Substitutions in an antibody Fv against a Spirochaetota nucleotidyl transferase domain protein

The target is a polymerase nucleotidyl transferase domain-containing protein from Spirochaetota, possibly a single domain of it. Its site is a largely helical surface with a hydrophobic center and charged borders.

Target sequence: MESANEIMNTILENKDRIKQYGVRKIGIFGSYARGEQNADSDVDLVAEFEDGAKNFDSYMELCFFLEEILHKKVDVLTPEGIDPLMKPGIEKETMYERL

Starting design: VH: EVQLQQSGPELVQPGASVKISCKTSGYDFDNSRMHWVKQSHGKSLEWIGGIVVSKEMSSYKQSFKDKATLTVDKSSSTAYMELNSLTSEDSAVYYCATDRFAYWGQGTLVTVSA VL: DILLTQSPAILSVSPGERVSFSCRASQSVSKYLHWFQQRINGSPRLLIEYASKLKSGIPSRFSGSGSGTDFTLTINSVESEDIADYYCQQTFKLPTTFGSGTKLEIK

Computed backbone of the complex, before any changes:
Amino acid sequence: MESANEIMNTILENKDRIKQYGVRKIGIFGSYARGEQNADSDVDLVAEFEDGAKNFDSYMELCFFLEEILHKKVDVLTPEGIDPLMKPGIEKETMYERL
Amino acid sequence: EVQLQQSGPELVQPGASVKISCKTSGYDFDNSRMHWVKQSHGKSLEWIGGIVVSKEMSSYKQSFKDKATLTVDKSSSTAYMELNSLTSEDSAVYYCATDRFAYWGQGTLVTVSA
Amino acid sequence: DILLTQSPAILSVSPGERVSFSCRASQSVSKYLHWFQQRINGSPRLLIEYASKLKSGIPSRFSGSGSGTDFTLTINSVESEDIADYYCQQTFKLPTTFGSGTKLEIK
């Protein structure tokens, strides 16, 4: 099973393509960030887009590409979409990289 | 002027397949995306999937992954959707739509005979 | 999948009246909520993007508001050409989903 660091390394190896979708920062949270993942775990990601860059098409392409390079299901959130009750915990555990 | 012209209505038997065309003009088709949407009689709209034209890379709503196949022909600026193994539940109007759903085709009625 | 609930199913108003359409999402979609008009025998027509951004060419009597889970489309003075079905759509998460629609009728 891949670790959060291995997942992030794969993302960073593809950062030029991910930046083309308008993403400026990406983070891993959830079971991968806590080291609790299993073979069926989704990869929980937070993607921060440049101002005005997120639309349905850029989001769709990002999700497809991330699933392709990671060979796993992904759940991509944006900062404004995080449940307020979960937000403090998510922010504390998230491993971020600027692209 | 952006235009999306879909192929005409189809009347088909259960178990058959149908391929709907969506011919485009007035914009840069090759660097665009095309979406397909189902509307059953008197009901809401349901997204089927989309295709990134330049990469010919498609994604589908889970319920349509074994039902629909999206393709394009860049030389004719035409998008296609094939529906297979048709049943009466597939009877609907099907639309193609551009990036961000900004422009829509006129719709194609598919009727699967009982 | 994110469910969009539109209410009421039918609005009946007189010409010149103000009308509001409600769309509620089963979870937050931030501002990624859009509004469409569909006239009888017509294709959907994009009216408003991102909750409140009026699409070019759409009459200024249309406006939108809301964020998160509760959204409103308003026509401040209904005209006969506004007879149509109205749908909301969220593009916050895949798959994109549409509301059940509200039919606008003129008395």
């Amino acid at each position: 099973m891949e670790s959060a660091n291995e997942i992030m390394n794969t993302i960073l190896e593809n950062k030029d393509r991910i930046k083309q979708y308008g993403v400026r920062k990406i983070g891993i949270f959830g079971s991968y960030a806590r080291g609790e993942q299993n073979a069926d775990s989704d990869v929980d990601l937070v993607a921060e887009f440049e101002d005005g860059a997120k639309n349905f098409d850029s989001y769709m392409e990002l999700c497809f590409f991330l699933e392709e390079i990671l060979h796993k299901k992904v759940d991509v959130l944006t900062p404004e979409g995080i449940d307020p009750l979960m937000k403090p915990g998510i922010e504390k555990e998230t491993m971020y990289e600027r692209l | 002027e952006v235009q999306l012209q879909q192929s005409g209505p189809e009347l088909v038997q259960p178990g058959a397949s149908v391929k709907i065309s969506c011919k485009t003009s007035g914009y840069d088709f090759d660097n665009s995306r095309m979406h397909w949407v189902k509307q059953s009689h008197g009901k809401s709209l349901e997204w089927i999937g989309g295709i990134v034209v330049s990469k010919e890379m498609s994604s589908y709503k889970q319920s349509f992954k074994d039902k629909a196949t999206l393709t394009v022909d860049k030389s004719s600026s035409t998008a296609y959707m094939e529906l297979n193994s048709l049943t009466s539940e597939d009877s609907a109007v099907y639309y193609c739509a551009t990036d961000r759903f900004a422009y829509w085709g006129q719709g194609t009625l598919v009727t699967v005979s009982a | 999948d994110i469910l969009l609930t539109q209410s009421p199913a039918i609005l009946s108003v007189s010409p010149g009246e103000r009308v509001s359409f409600s769309c509620r999402a089963s979870q937050s979609v931030s501002k990624y909520l859009h509004w469409f008009q569909q006239r009888i025998n017509g294709s959907p027509r994009l009216l408003i993007e991102y909750a409140s951004k009026l699409k070019s060419g759409i009459p200024s009597r249309f406006s939108g508001s809301g964020s998160g889970t509760d959204f409103t489309l308003t026509i401040n003075s209904v005209e006969s050409e506004d007879i149509a079905d109205y749908y909301c759509q969220q593009t916050f998460k895949l798959p994109t989903t549409f509301g059940s629609g509200t039919k606008l009728e003129i008395k």

Antibody residues are marked HC (heavy chain) or LC (light chain) and numbered sequentially along each chain, while target residues carry no prefix. Initially, both chains meet around F56 and M60, with the HC extending toward R17, D57 and E61, and the LC toward K54, E80 and G81. Every structure and binding outcome described here is computed rather than measured.

1. Substituting S to W at HC position 59 gives a poorer predicted binder. The serine, in CDR-H2, lies against F64, and the variant cannot be placed reliably on the target. There is probably too little room for an indole ring.

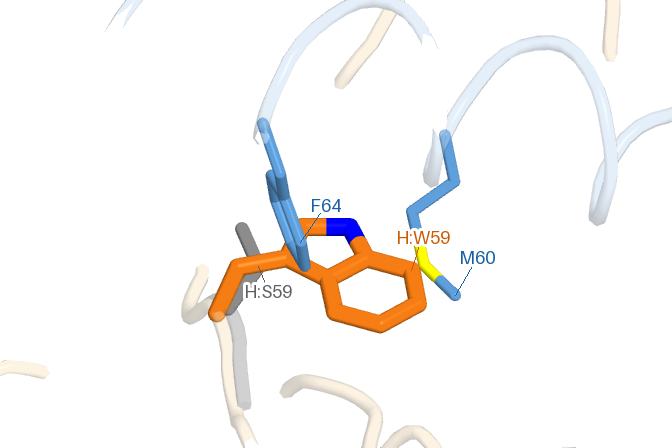
S to W at HC position 59 near M60 and F64, overlaid on the earlier pose, with the old side chain gray, the new one orange and target residues blue. These views use one predicted model apiece and draw its polar contacts as dashes; the text follows the consensus of the predictions, so the two can differ.

2. With S to V at LC position 30 and Y to R at LC position 32, computed binding goes down. In CDR-L1, the serine grazes E80, while the tyrosine rests on K54 and hydrogen-bonds to E80. The new pose is uncertain. Arginine might repel K54, but the two effects cannot be separated.

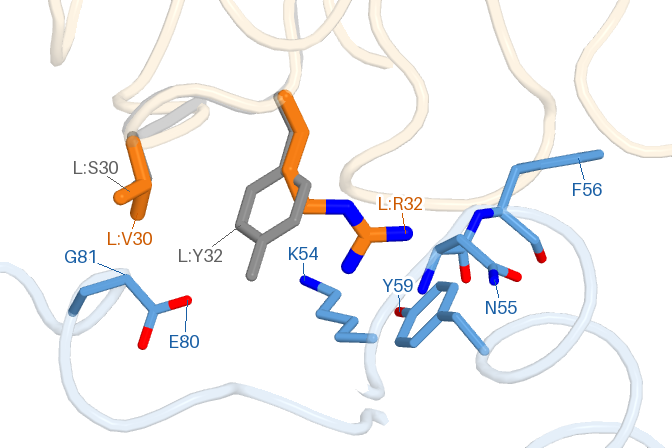
S to V at LC position 30 and Y to R at LC position 32, overlaid on the earlier pose near K54 and E80.

3. The variant combining D to K at HC position 99 and L to Y at LC position 94 underperforms in silico. HC D99 sits near the like-charged D57, so lysine looks complementary, yet no dependable pose emerges. LC L94 nestles among F56, Y59, M60 and C63, where a larger, more polar tyrosine may fit badly.

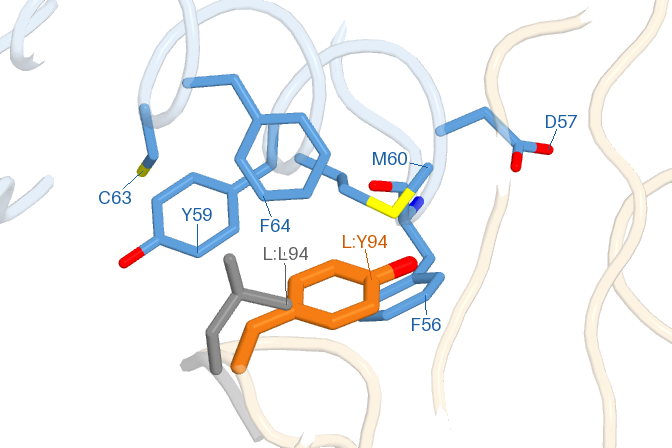
L to Y at LC position 94, overlaid on the earlier pose near F56, Y59, M60 and C63.

4. With K to R at HC position 55 and F to D at LC position 92, computed binding goes up sharply. The arginine, like the lysine, lies against R17 despite their shared charge. In CDR-L3, phenylalanine's contact with G81 gives way to a salt bridge and a backbone hydrogen bond between LC D92 and K54. This pairing plausibly outweighs the lost salt bridge from LC K93 to D75. Both substitutions enter the working design.

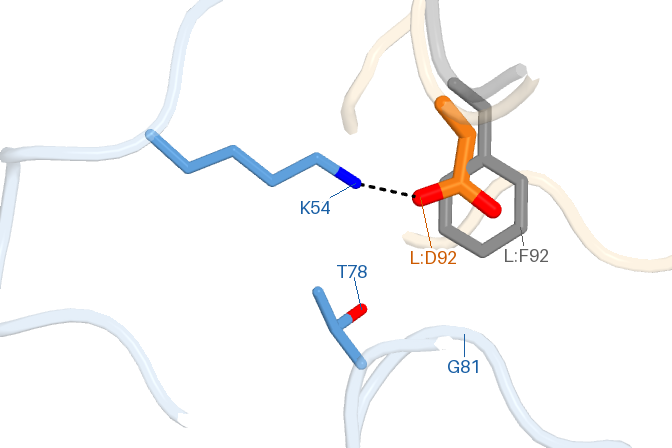
F to D at LC position 92, with K54, T78 and G81.

5. Changing Y to N at LC position 32 is expected to hurt greatly. The tyrosine lies across K54 and E80 and hydrogen-bonds to the latter, whereas the variant has no trustworthy pose. Asparagine can form hydrogen bonds but probably lacks the necessary reach and surface.

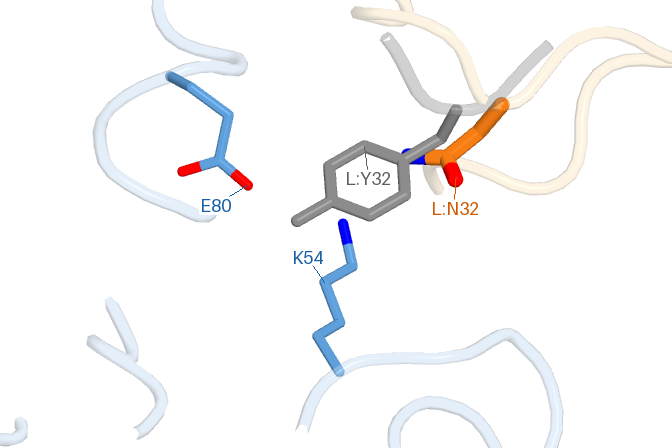
Y to N at LC position 32, with K54 and E80.

6. Together, Y to P at LC position 32 and Y to N at LC position 50 are far inferior by the score. Proline removes the ring and hydroxyl that engage K54 and E80, and may distort the loop. LC Y50 only brushes K54 and N55. The new contacts are uncertain, and either change could contribute.

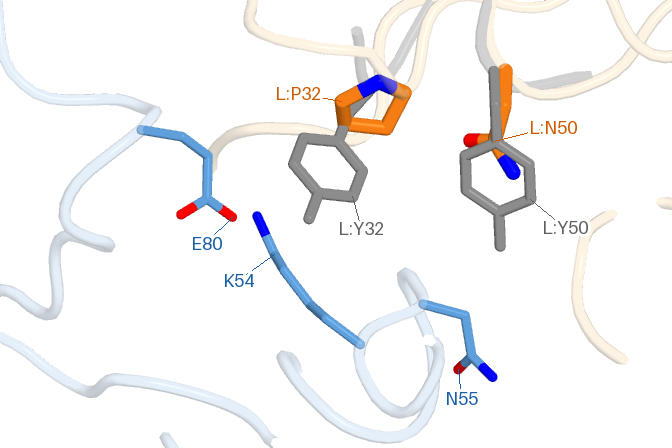
Y to P at LC position 32 and Y to N at LC position 50, with K54, N55 and E80.

7. Substituting S to T at LC position 28 yields a better predicted binder. Serine hardly reaches E80 and G81, while threonine settles against G81. Its extra methyl group probably covers backbone that glycine leaves exposed. The working design takes on LC T28.

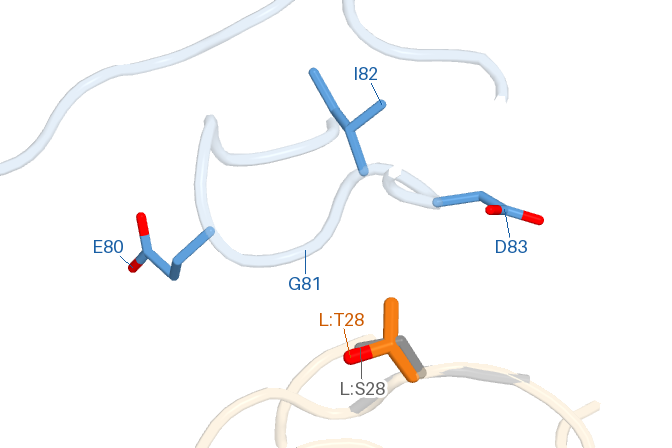
S to T at LC position 28, with E80, G81, I82 and D83.

8. The variant with Y to F at LC position 50 outperforms the working design in silico and replaces it. Both rings make only glancing contact with K54 and N55, so the contacts do not explain the gain from removing the hydroxyl.

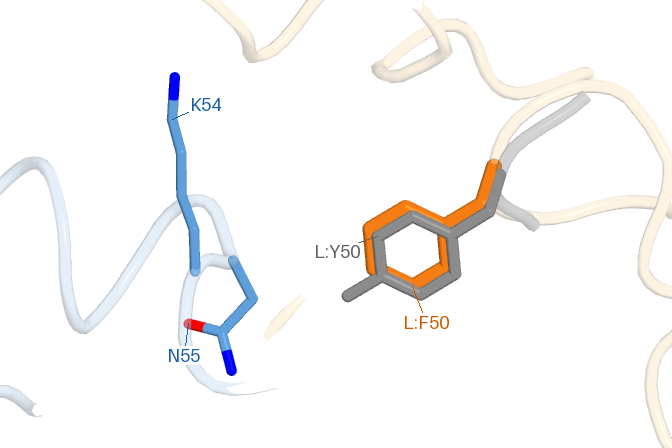
Y to F at LC position 50, with K54 and N55.

9. Changing F to V at LC position 50 lowers computed binding. Valine keeps no consistent contact with the target, suggesting that even the ring's marginal reach toward K54 and N55 is useful.

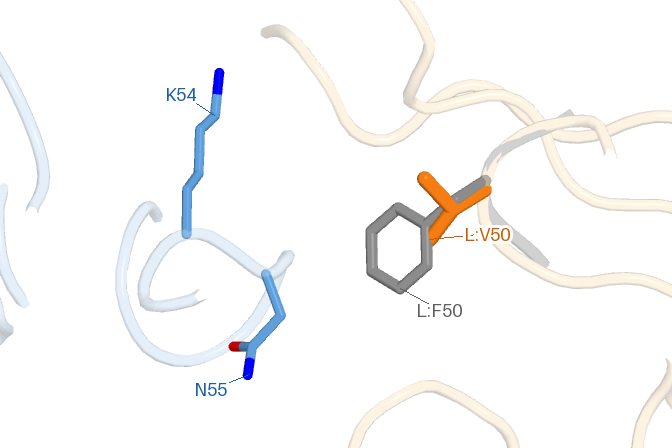
F to V at LC position 50, with K54 and N55.

10. Pairing R to V at HC position 33 with R to Y at HC position 55 produces a much poorer predicted binder. HC R33, in CDR-H1, lies on D57 and forms a salt bridge with E61. Valine touches D57, M60 and E61 but cannot balance the acidic charges, a likely cost. HC Y55 gains a hydrogen bond to R17, while among other shifts LC T28 loses contact with G81.

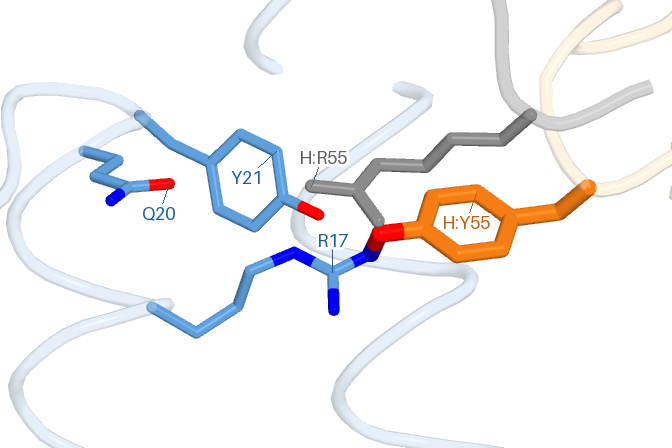
R to Y at HC position 55, with R17, Q20 and Y21.

11. With R to K at HC position 55 and T to S at LC position 28, computed binding falls steeply. Lysine remains near the positive R17 but loses arginine's packing against it, and serine gives up the close fit to G81. Variant 7 supports a cost for losing threonine, though the lysine's share is not isolated.

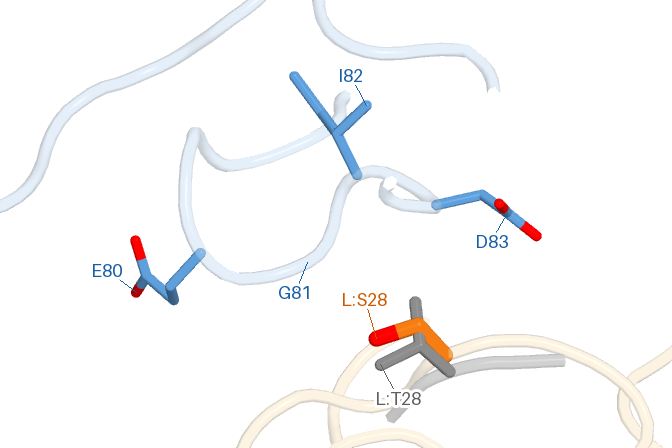
T to S at LC position 28, with E80, G81, I82 and D83.

12. The substitution Y to S at LC position 32 underperforms badly in silico. Serine only skims K54 and loses both the packing and the hydrogen bond with E80. A hydroxyl apparently does little here without a ring to hold it out toward the target.

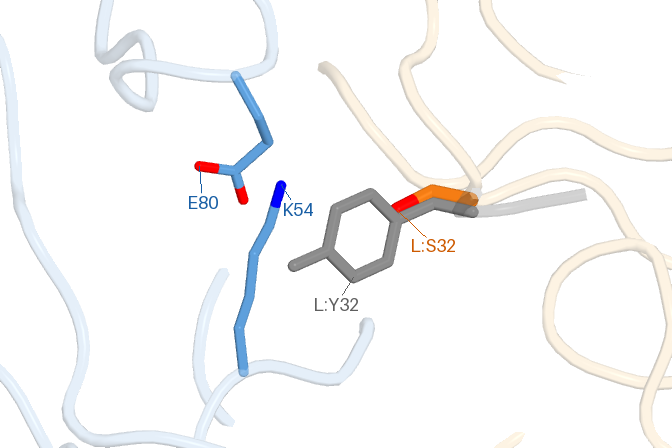
Y to S at LC position 32, with K54 and E80.

13. Combining M to Y at HC position 57 with T to L at LC position 96 is expected to hurt considerably. The methionine is peripheral, just reaching E68, whereas the threonine sits against the central F56. Leucine may crowd that center, but the pose is unreliable and neither change is tested alone.

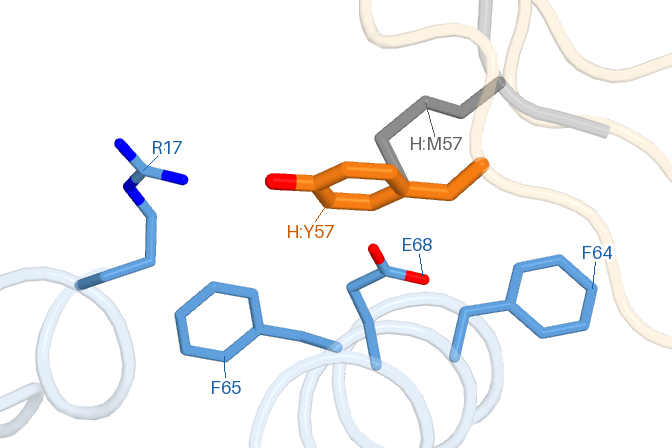
M to Y at HC position 57, with R17, F64, F65 and E68.

14. The variant with S to Y at LC position 30 is markedly inferior by the score. Serine rests on E80, and tyrosine adds contact with G81 and a hydrogen bond to the E80 backbone. However, LC T28 loses G81, LC Y32 stops packing against E80, and LC K93 loses its hydrogen bond to the G81 backbone. The large ring seems to gain its contacts by displacing its neighbors.

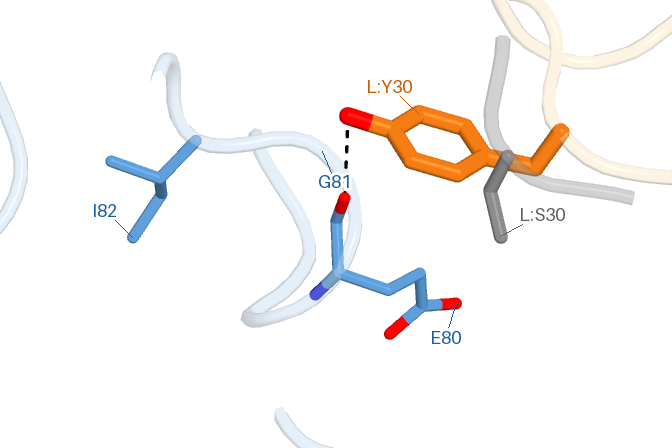
S to Y at LC position 30, with E80, G81 and I82.

15. Changing D to F at LC position 92 gives a far poorer predicted binder. Phenylalanine lies against E80 and G81 but forfeits the salt bridge and backbone hydrogen bond to K54. LC S30, LC Y32 and LC K93 also lose contacts with E80 or G81. This isolated reversal supports a major role for the aspartate in variant 4.

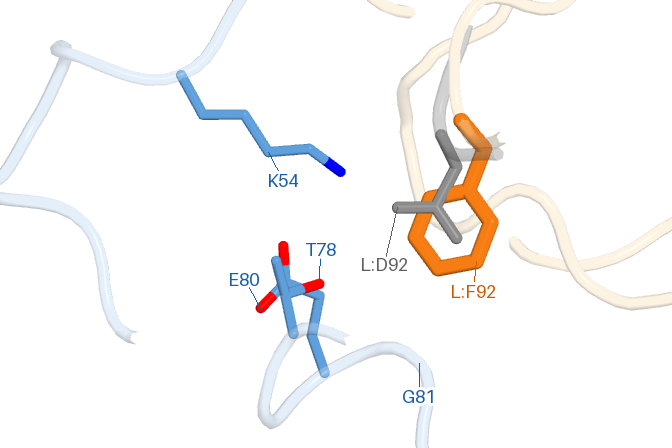
D to F at LC position 92, with K54, T78, E80 and G81.

16. With R to Y at HC position 55, computed binding goes down. Tyrosine stays against R17, adds a hydrogen bond and removes the like-charge pairing, so the contacts leave the decline unexplained. The larger drop in variant 10 suggests that losing HC R33 carries its own cost.

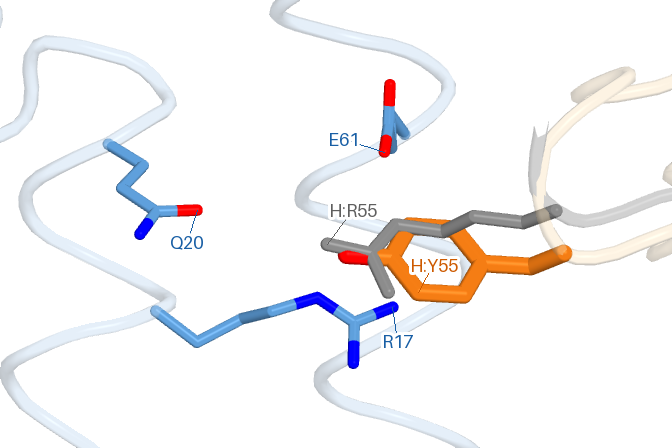
R to Y at HC position 55, with R17, Q20 and E61.

The best design overall is variant 8, which carries HC R55, LC T28, LC F50 and LC D92. It is a far better predicted binder than the start, and its interface is modelled with confidence.

Final design: VH: EVQLQQSGPELVQPGASVKISCKTSGYDFDNSRMHWVKQSHGKSLEWIGGIVVSREMSSYKQSFKDKATLTVDKSSSTAYMELNSLTSEDSAVYYCATDRFAYWGQGTLVTVSA VL: DILLTQSPAILSVSPGERVSFSCRASQTVSKYLHWFQQRINGSPRLLIEFASKLKSGIPSRFSGSGSGTDFTLTINSVESEDIADYYCQQTDKLPTTFGSGTKLEIK

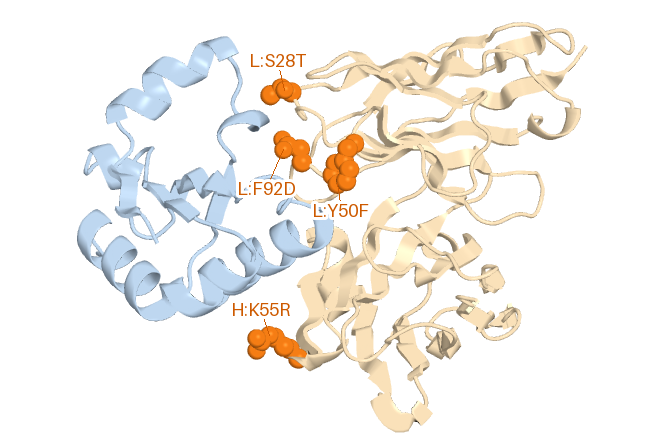
The final complex, with the target pale blue, the binder pale orange and side chains that differ from the start as orange spheres.

The predictions favor a binder that encloses the hydrophobic patch around F56 and M60 with HC H35, HC W47, HC F101, LC T91, LC L94 and LC T96. Around it, they favor complementary polar groups: aspartate at LC 92 for K54, tyrosine at LC 32 spanning K54 and E80, and probably arginine at HC 33 for D57 and E61. At the rim, they prefer threonine at LC 28, phenylalanine at LC 50, and arginine over tyrosine at HC 55 despite the nearby R17. They disfavor shortening LC 32 or LC 50, and placing bulky rings at HC 59, LC 30 or LC 92, even where the ring makes new contacts of its own.